# Designing a minibinder for a fungal peroxiredoxin

The target is a thioredoxin-dependent peroxiredoxin from an unclassified Peniophora: MPHPLLNKPAPTITCPNADGEDFTFTPGASGKPAVVFFVPSVGTYGCSREMCGFRDQLVDGSAFSDKAVDLIGLGPNPVKDIKTWVTDNNINYTVLSDEKGEARKAFQCGKGLMGLSEGRISFVIDNKGIVRDVMDSVINYNGHVKFALKTIEKLNGESKPVAEATPTTTAPPAEPTPSS

The starting binder is a 93-residue helical miniprotein: SRARRRQRRILRRLFRAARKFEDLGVDQEKVDKFLEKVEEKIENGDFDEEDMANALIEFAELMAQGAESPRGKRRYKELRDEAIELLREIERR

In silico complex, binder last:
């Protein structure tokens, strides 16, 4: 069953950042596509693999660079826990605390592990703020980075062919996809 | 298979830990239902070995984070680490 936000405007997010300051993000308002991803709990094994994977893909001049894409991660953890983890792992993108669950509710995020955990869900949103694809899988944490990169490349091909650009995001896997 | 036997052993240990180290932050009815569903899949053989290992990892991690006692937290981390080792063995095949 497709996600209810597919092909619809993504909600605006207001959540504290790692410094405890309210951060408001409206997908598409910058004129760039966005990747908004939710993790079940920052600091766990799967979340760490996923979030560090996103960190490793933010390369200047690439299709996934800070100038090309807005990348926002969200976890249900308190600000202090997020601050500690992002600092210890040199995270180079915004991670927000959705402790009250308001962003998860607005994005209509399901739960994982038969309702035991918050979900692992990634949204790729175009430069007009429309959700173009969604990946929902708690157990396939390695797949979310690949999903985001592939979908962003697809969106970039729609707006303007960039024939000489070759993204370096083709997966030499440090880890195989854990599902199958 | 060998992986199935190890997953069954990890699962039984998770059942015992969940009953021994009750956690106020986790709905015990949902825990029981999840573990019973995993048990059903293992007994029927209706599962992918990597997916099952990942499910055991995620569950053990969730329980470790929610555990109130240091002994419970350590036990869930041990079981998480056993499931991670199993995943790595499966991936090397």
């Amino acid at each position: 069953m497709p996600h209810p936000l597919l092909n619809k405007p993504a909600p605006t997010i207001t959540c504290p950042n790692a410094d405890g300051e309210d951060f408001t993000f409206t997908p598409g308002a910058s004129g760039k596509p966005a990747v908004v991803f939710f993790v079940p709990s920052v600091g766990t094994y799967g979340c760490s693999r996923e979030m560090c994977g996103f960190r490793d893909q933010l390369v200047d001049g690439s299709a996934f660079s800070d100038k090309a894409v807005d990348l926002i991660g969200l976890g249900p953890n308190p600000v202090k826990d997020i601050k500690t983890w992002v600092t210890d792992n040199n995270i180079n993108y915004t991670v927000l605390s959705d402790e009250k669950g308001e962003a998860r509710k607005a994005f209509q995020c399901g739960k994982g592990l038969m309702g035991l955990s918050e979900g692992r869900i990634s949204f790729v949103i175009d430069n007009k703020g429309i959700v173009r694809d969604v990946m929902d899988s708690v157990i396939n944490y390695n797949g979310h980075v690949k999903f985001a990169l592939k979908t962003i490349e697809k969106l970039n091909g729609e707006s303007k062919p960039v024939a000489e650009a070759t993204p370096t995001t083709t997966a030499p896997p440090a880890e195989p996809t854990p599902s199958s | 298979s060998r992986a199935r036997r190890r997953q069954r052993r990890i699962l039984r240990r998770l059942f015992r830990a969940a009953r021994k180290f009750e956690d106020l932050g986790v709905d015990q009815e949902k825990v029981d239902k999840f573990l019973e569903k995993v048990e059903e899949k293992i007994e029927n053989g209706d599962f992918d070995e990597e997916d099952m290992a990942n499910a055991l990892i995620e569950f053990a991690e969730l329980m470790a984070q929610g555990a109130e006692s240091p002994r419970g937290k350590r036990r869930y981390k041990e079981l998480r680490d056993e499931a991670i080792e199993l995943l790595r063995e499966i991936e090397r095949r």

The site includes a greasy target loop running from L113 to S117, a second patch around V138, I139 and Y141, the nearby R120, and the stretch from S41 to Y45. The binder meets it mainly with helices 2 and 3. All structures and binding outcomes here come from computation, not experiment. Each mutant is compared with the parent, the best design up to that point.

Mutant 1. E58→T/E61→K makes the modelled interface deteriorate sharply. In the parent, E58 forms a salt bridge with the target's R120, and E61 hydrogen-bonds to the backbone of target Y45. Removing one acid and reversing the other's charge plausibly undoes both, and no reliable pose emerges.

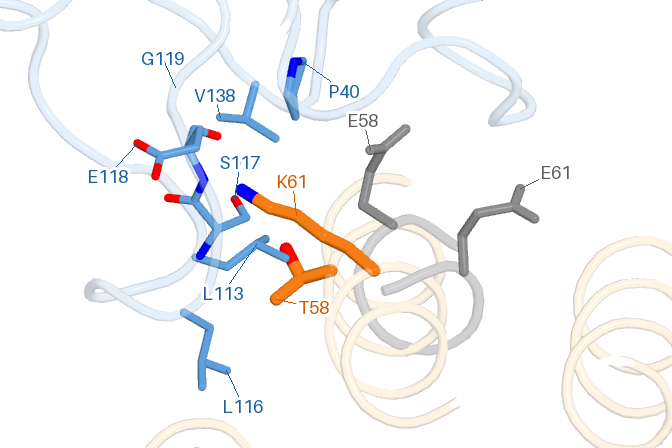
E58→T/E61→K overlaid on the parent's pose near target P40, L113 and V138, with old side chains gray, new ones orange and target residues blue. These views use one predicted model apiece and draw its polar contacts as dashes; some don't hold up in repeat predictions, and the text doesn't count them.

Mutant 2. E50→D/F59→A underperforms badly in silico. E50 has no steady contact, while F59 rests on the target's L116. Losing that ring is the likelier reason the binder cannot be placed with confidence.

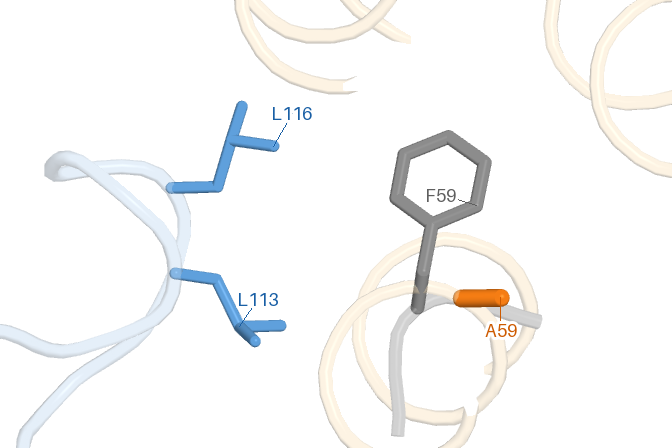
F59→A overlaid on the parent's pose beside target L113 and L116.

Mutant 3. With E58→D/E91→Q, the modelled interface is far worse. Aspartate keeps the charge of E58 but is a carbon shorter, so it may struggle to reach target R120 while lying against L113, V138 and Y141. E91 has no steady contact in this parent. The docking becomes uncertain.

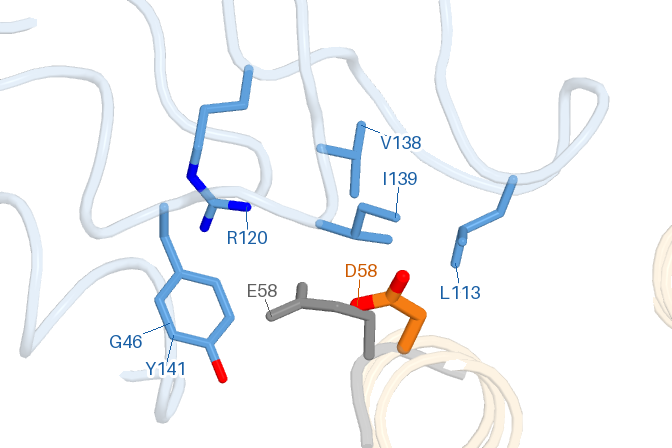
E58→D overlaid on the parent's pose among target R120, V138 and Y141.

Mutant 4. A3→T/D32→E outperforms the parent in silico. Neither position touches the target consistently before or after, so the contacts do not explain the gain. Both changes carry forward.

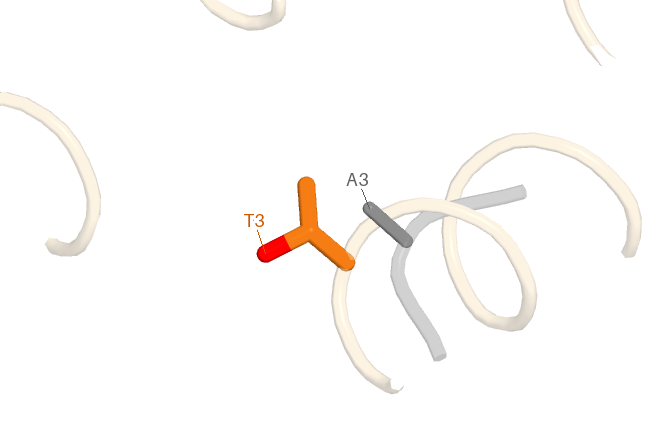
A3→T, with no target residue close enough to draw.

Mutant 5. F34→R/N54→E causes a steep deterioration in the modelled interface, leaving no dependable pose. F34 covers the target's L113, M114 and L116, while N54 hydrogen-bonds to Y141 and the I139 backbone. Arginine brings charge to a greasy patch, and glutamate cannot donate hydrogen bonds as an amide does. Either could be responsible.

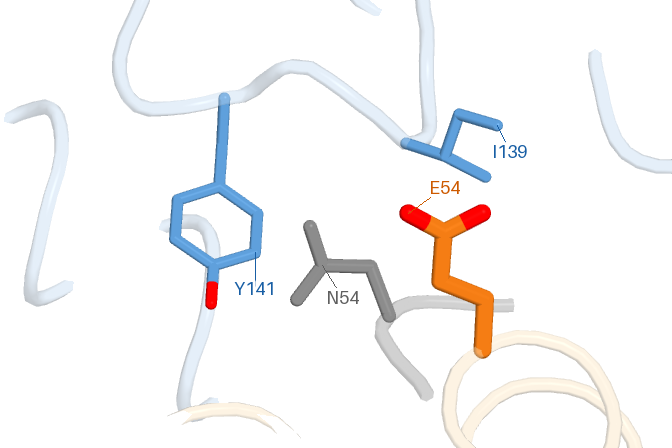
N54→E overlaid on the parent's pose beside target I139 and Y141.

Mutant 6. E50→N/E61→L falls far behind in silico. E50 only grazes the target's N142, but E61 lies against T44 and bonds to the Y45 backbone. Leucine cannot make that bond, which may be why the predicted placement is unreliable.

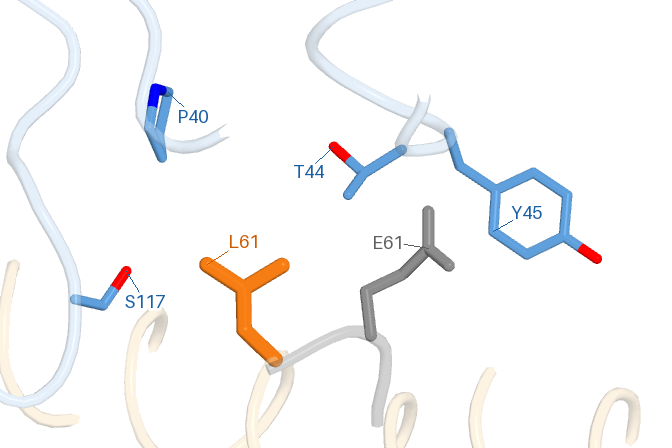
E61→L near target T44 and Y45.

Mutant 7. A55→M/K77→R improves the modelled interface. A55 scarcely reaches the target's I139, whereas the longer, flexible methionine settles against it. Position 77 stays out of contact, so the added hydrophobic packing is the likelier cause, though it is not tested alone. This becomes the parent.

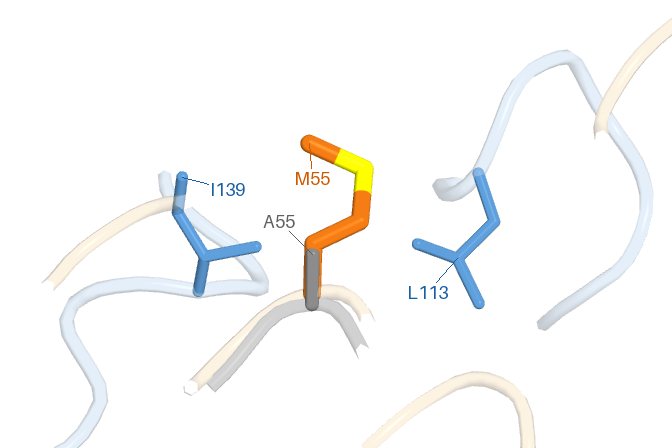
A55→M beside target L113 and I139.

Mutant 8. K37→F/R88→E leaves the modelled interface about level. Phenylalanine leans on the target's M114 as the lysine does, and position 88 has no steady contact either way. The parent stays.

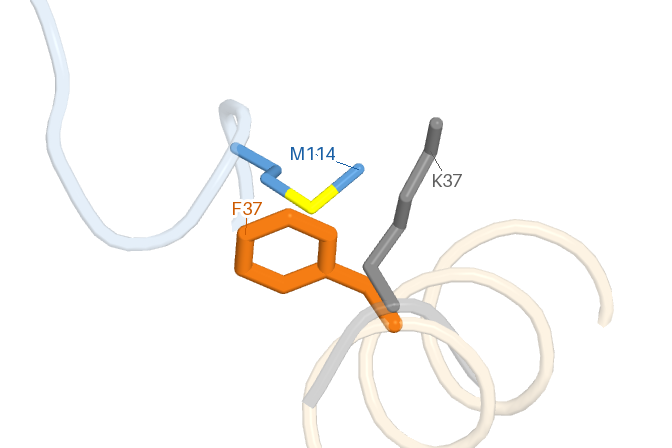
K37→F beside target M114.

Mutant 9. For E50→N/L62→E, performance in silico drops heavily. L62 sits against the target's L116 and S117, where a partly buried carboxylate would probably be costly. E50 is only at the rim. The model finds no convincing pose.

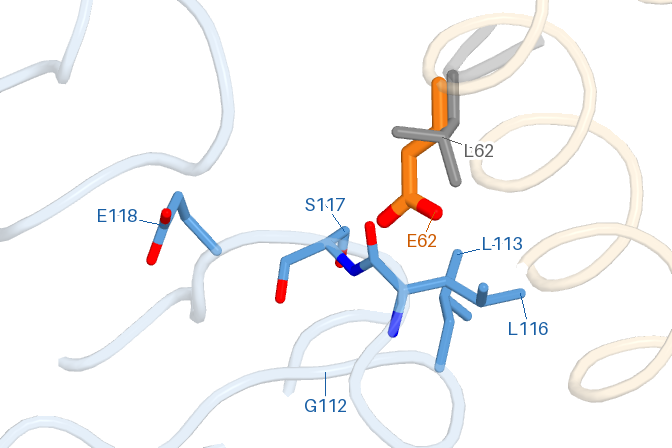
L62→E overlaid on the parent's pose near target L113, L116 and S117.

Mutant 10. F34→M/E58→D underperforms by a wide margin in silico, with no settled binding mode. Methionine is hydrophobic but lacks the flat ring that F34 lays across the target loop. E58, paired with target R120, is shortened as in mutant 3, which casts suspicion on aspartate without isolating it.

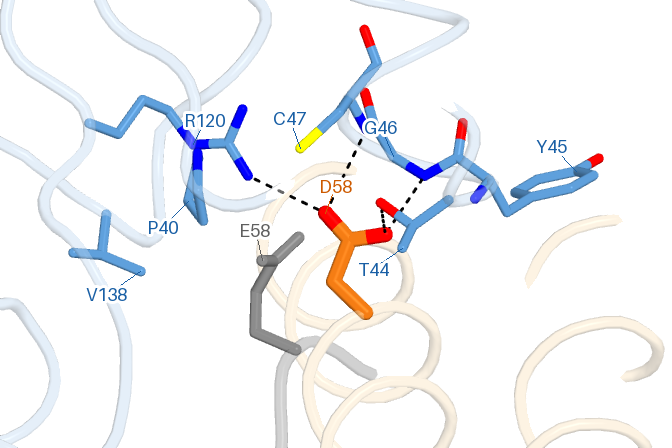
E58→D near target Y45, R120 and V138.

Mutant 11. Under F34→W/L87→D, the modelled interface deteriorates severely. Tryptophan keeps the target's L113 and M114 but loses L116. Elsewhere, the binder's F59 leaves L116 and its D51 leaves I139, suggesting that the bulkier ring shifts the fit. Position 87 still just brushes target Y45, R49 and Y141, though aspartate could also unsettle helix 4.

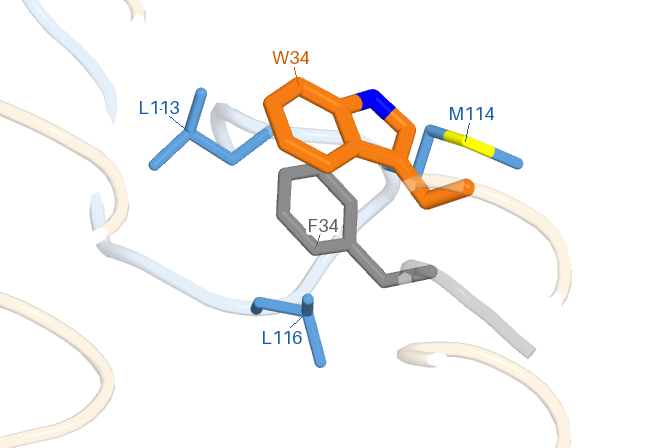
F34→W against target L113, M114 and L116.

Mutant 12. K30→Y/D51→F does far worse in silico. K30 lightly touches the target's L116, and D51 rests on I139. Aromatic rings might seem suited to such partners, yet no trustworthy pose results, perhaps because one or both crowd the interface.

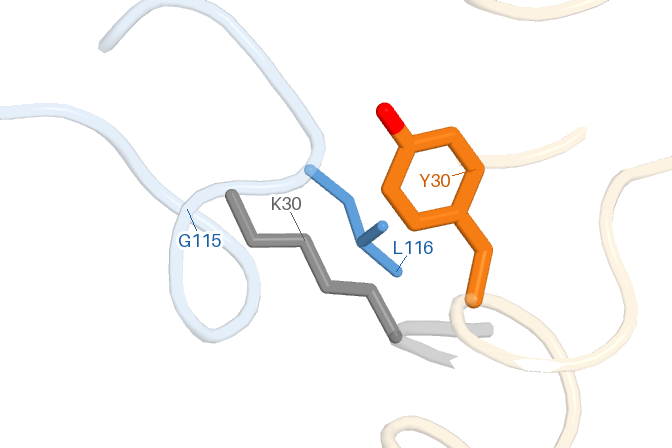
K30→Y overlaid on the parent's pose near target G115 and L116.

Mutant 13. E50→Q/L62→K brings a large deterioration in the modelled interface. E50 is again marginal, while lysine replaces the leucine next to target L116 and S117, and the pose is left in doubt. Together with mutant 9, this suggests that position 62 dislikes either charge, although both mutants also alter E50.

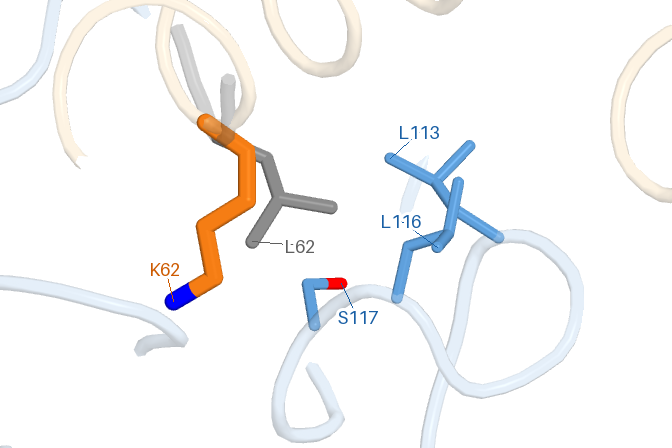
L62→K beside target L113, L116 and S117.

Mutant 14. K37→F/L62→A improves the modelled interface. F37 takes over the contact with target M114, while A62 only skims L113, L116 and S117. Since K37→F brings no gain alongside R88→E in mutant 8, alanine may be the useful change, perhaps giving the loop room without adding charge. Both changes pass into the new parent.

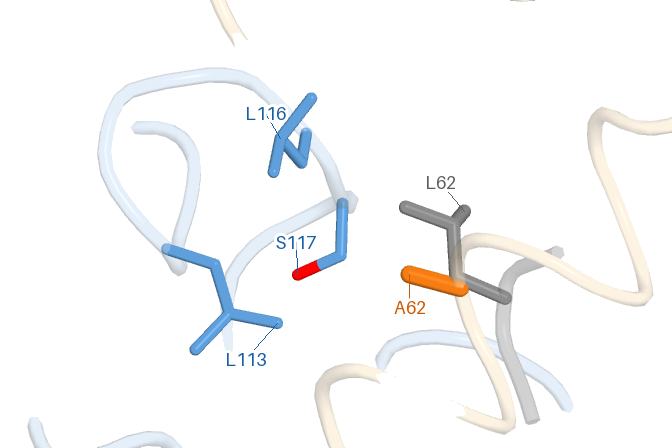
L62→A beside target L113, L116 and S117.

Mutant 15. K33→R/M52→L matches the parent in silico. Either basic residue at 33 just grazes the target's M114, and position 52 makes no steady contact. Neither conservative change is kept.

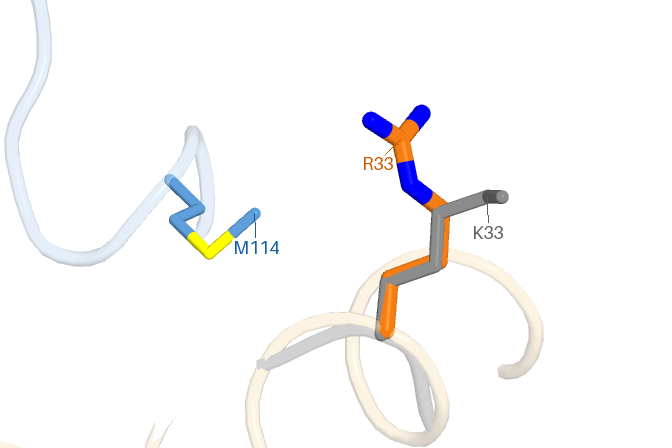
K33→R near target M114.

Mutant 16. With F21→Y/G66→A, the modelled interface is essentially unchanged. Neither position engages the target steadily, before or after, and the parent stands.

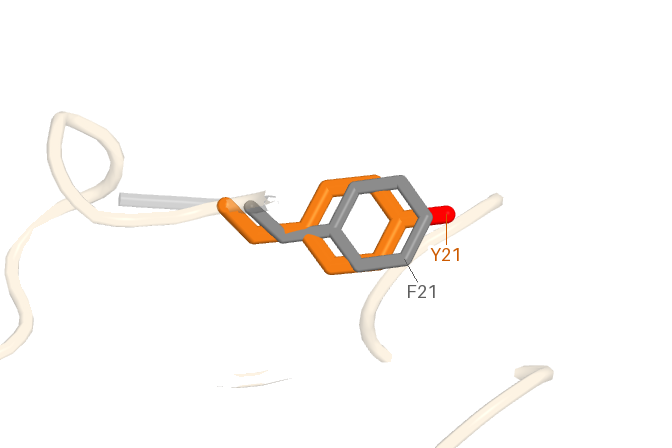
F21→Y, with the parent laid onto the new pose and no target residue close enough to draw.

Mutant 17. K33→Y/F34→Y greatly underperforms in silico. Y33 loses a faint contact with target M114, and Y34 keeps M114 but gives up L113 and L116. The binder's N54 and E61 also lose their hydrogen bonds to the target backbone. The added hydroxyl at 34 may fit poorly against the greasy loop, displacing the binder.

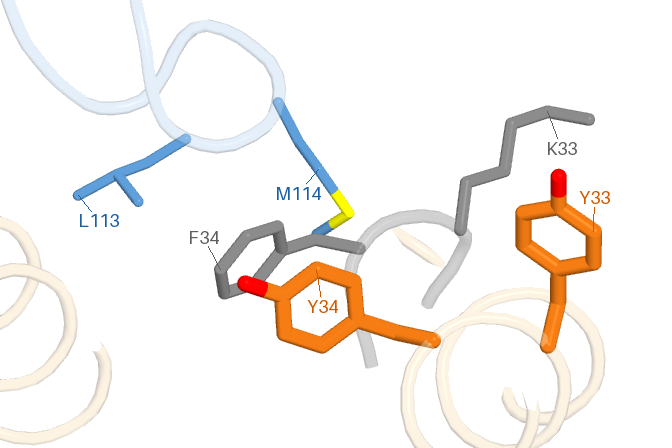
K33→Y/F34→Y near target L113 and M114, with the parent laid onto the new pose.

Mutant 18. F34→Y/E58→R makes the modelled interface deteriorate drastically, and no credible pose remains. Tyrosine again replaces the ring on the target loop, while arginine puts a positive charge opposite target R120, presumably turning attraction into repulsion.

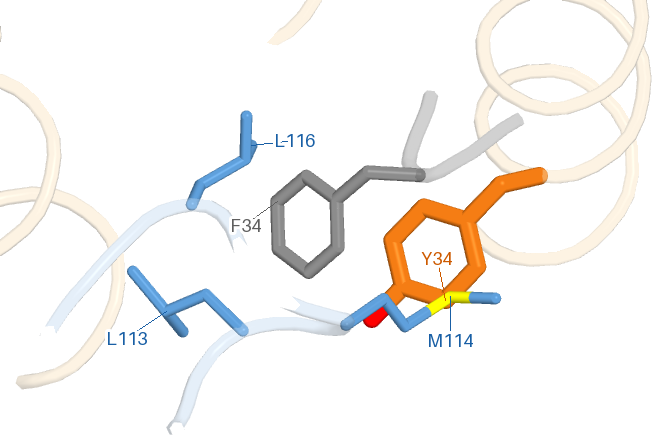
F34→Y overlaid on the parent's pose beside target L113, M114 and L116.

The best design overall is mutant 14: SRTRRRQRRILRRLFRAARKFEDLGVDQEKVEKFLEFVEEKIENGDFDEEDMANMLIEFAEAMAQGAESPRGKRRYRELRDEAIELLREIERR

It carries A3→T/D32→E/K37→F/A55→M/L62→A/K77→R and far outperforms the start in silico. Its interface is confidently predicted and includes a salt bridge from the binder's unchanged E91 to the target's R49.

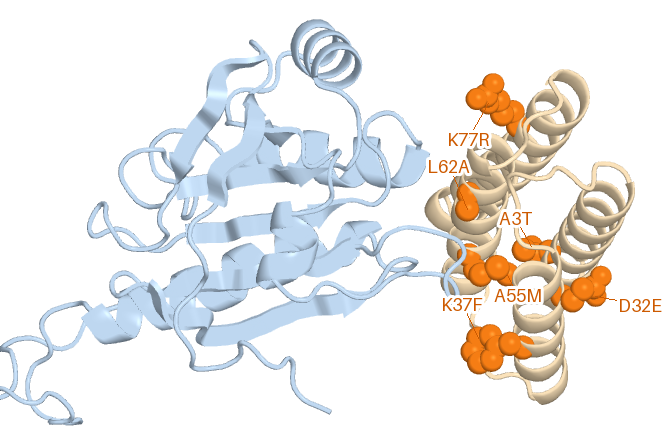
The final complex, with the target pale blue, the binder pale orange and side chains that differ from the start as orange spheres.

So what does this target want? The predictions favor closely fitted hydrophobic cover for its L113, M114 and L116, supplied by the binder's F34 and F59, with F37 tolerated at the edge. Every mutant replacing F34 fares much worse, even with tyrosine or tryptophan. Beside that loop, position 62 does best as a small, uncharged alanine, and methionine at 55 appears to suit the target's I139.

The predictions also favor keeping the binder's polar anchors: full-length E58 for target R120, E61 for the Y45 backbone, and N54 for Y141 and the I139 backbone. Binder Q65 bonds to target S41, and I57 and I84 rest on Y45, though these go unvaried. The changes to avoid appear to be charge at 34 or 62, a shorter or positive side chain at 58, loss of the acid at 61 or the ring at 59, and aromatics at 30 and 51 together. Because every change is tested in a pair, each of these single-position lessons remains an inference.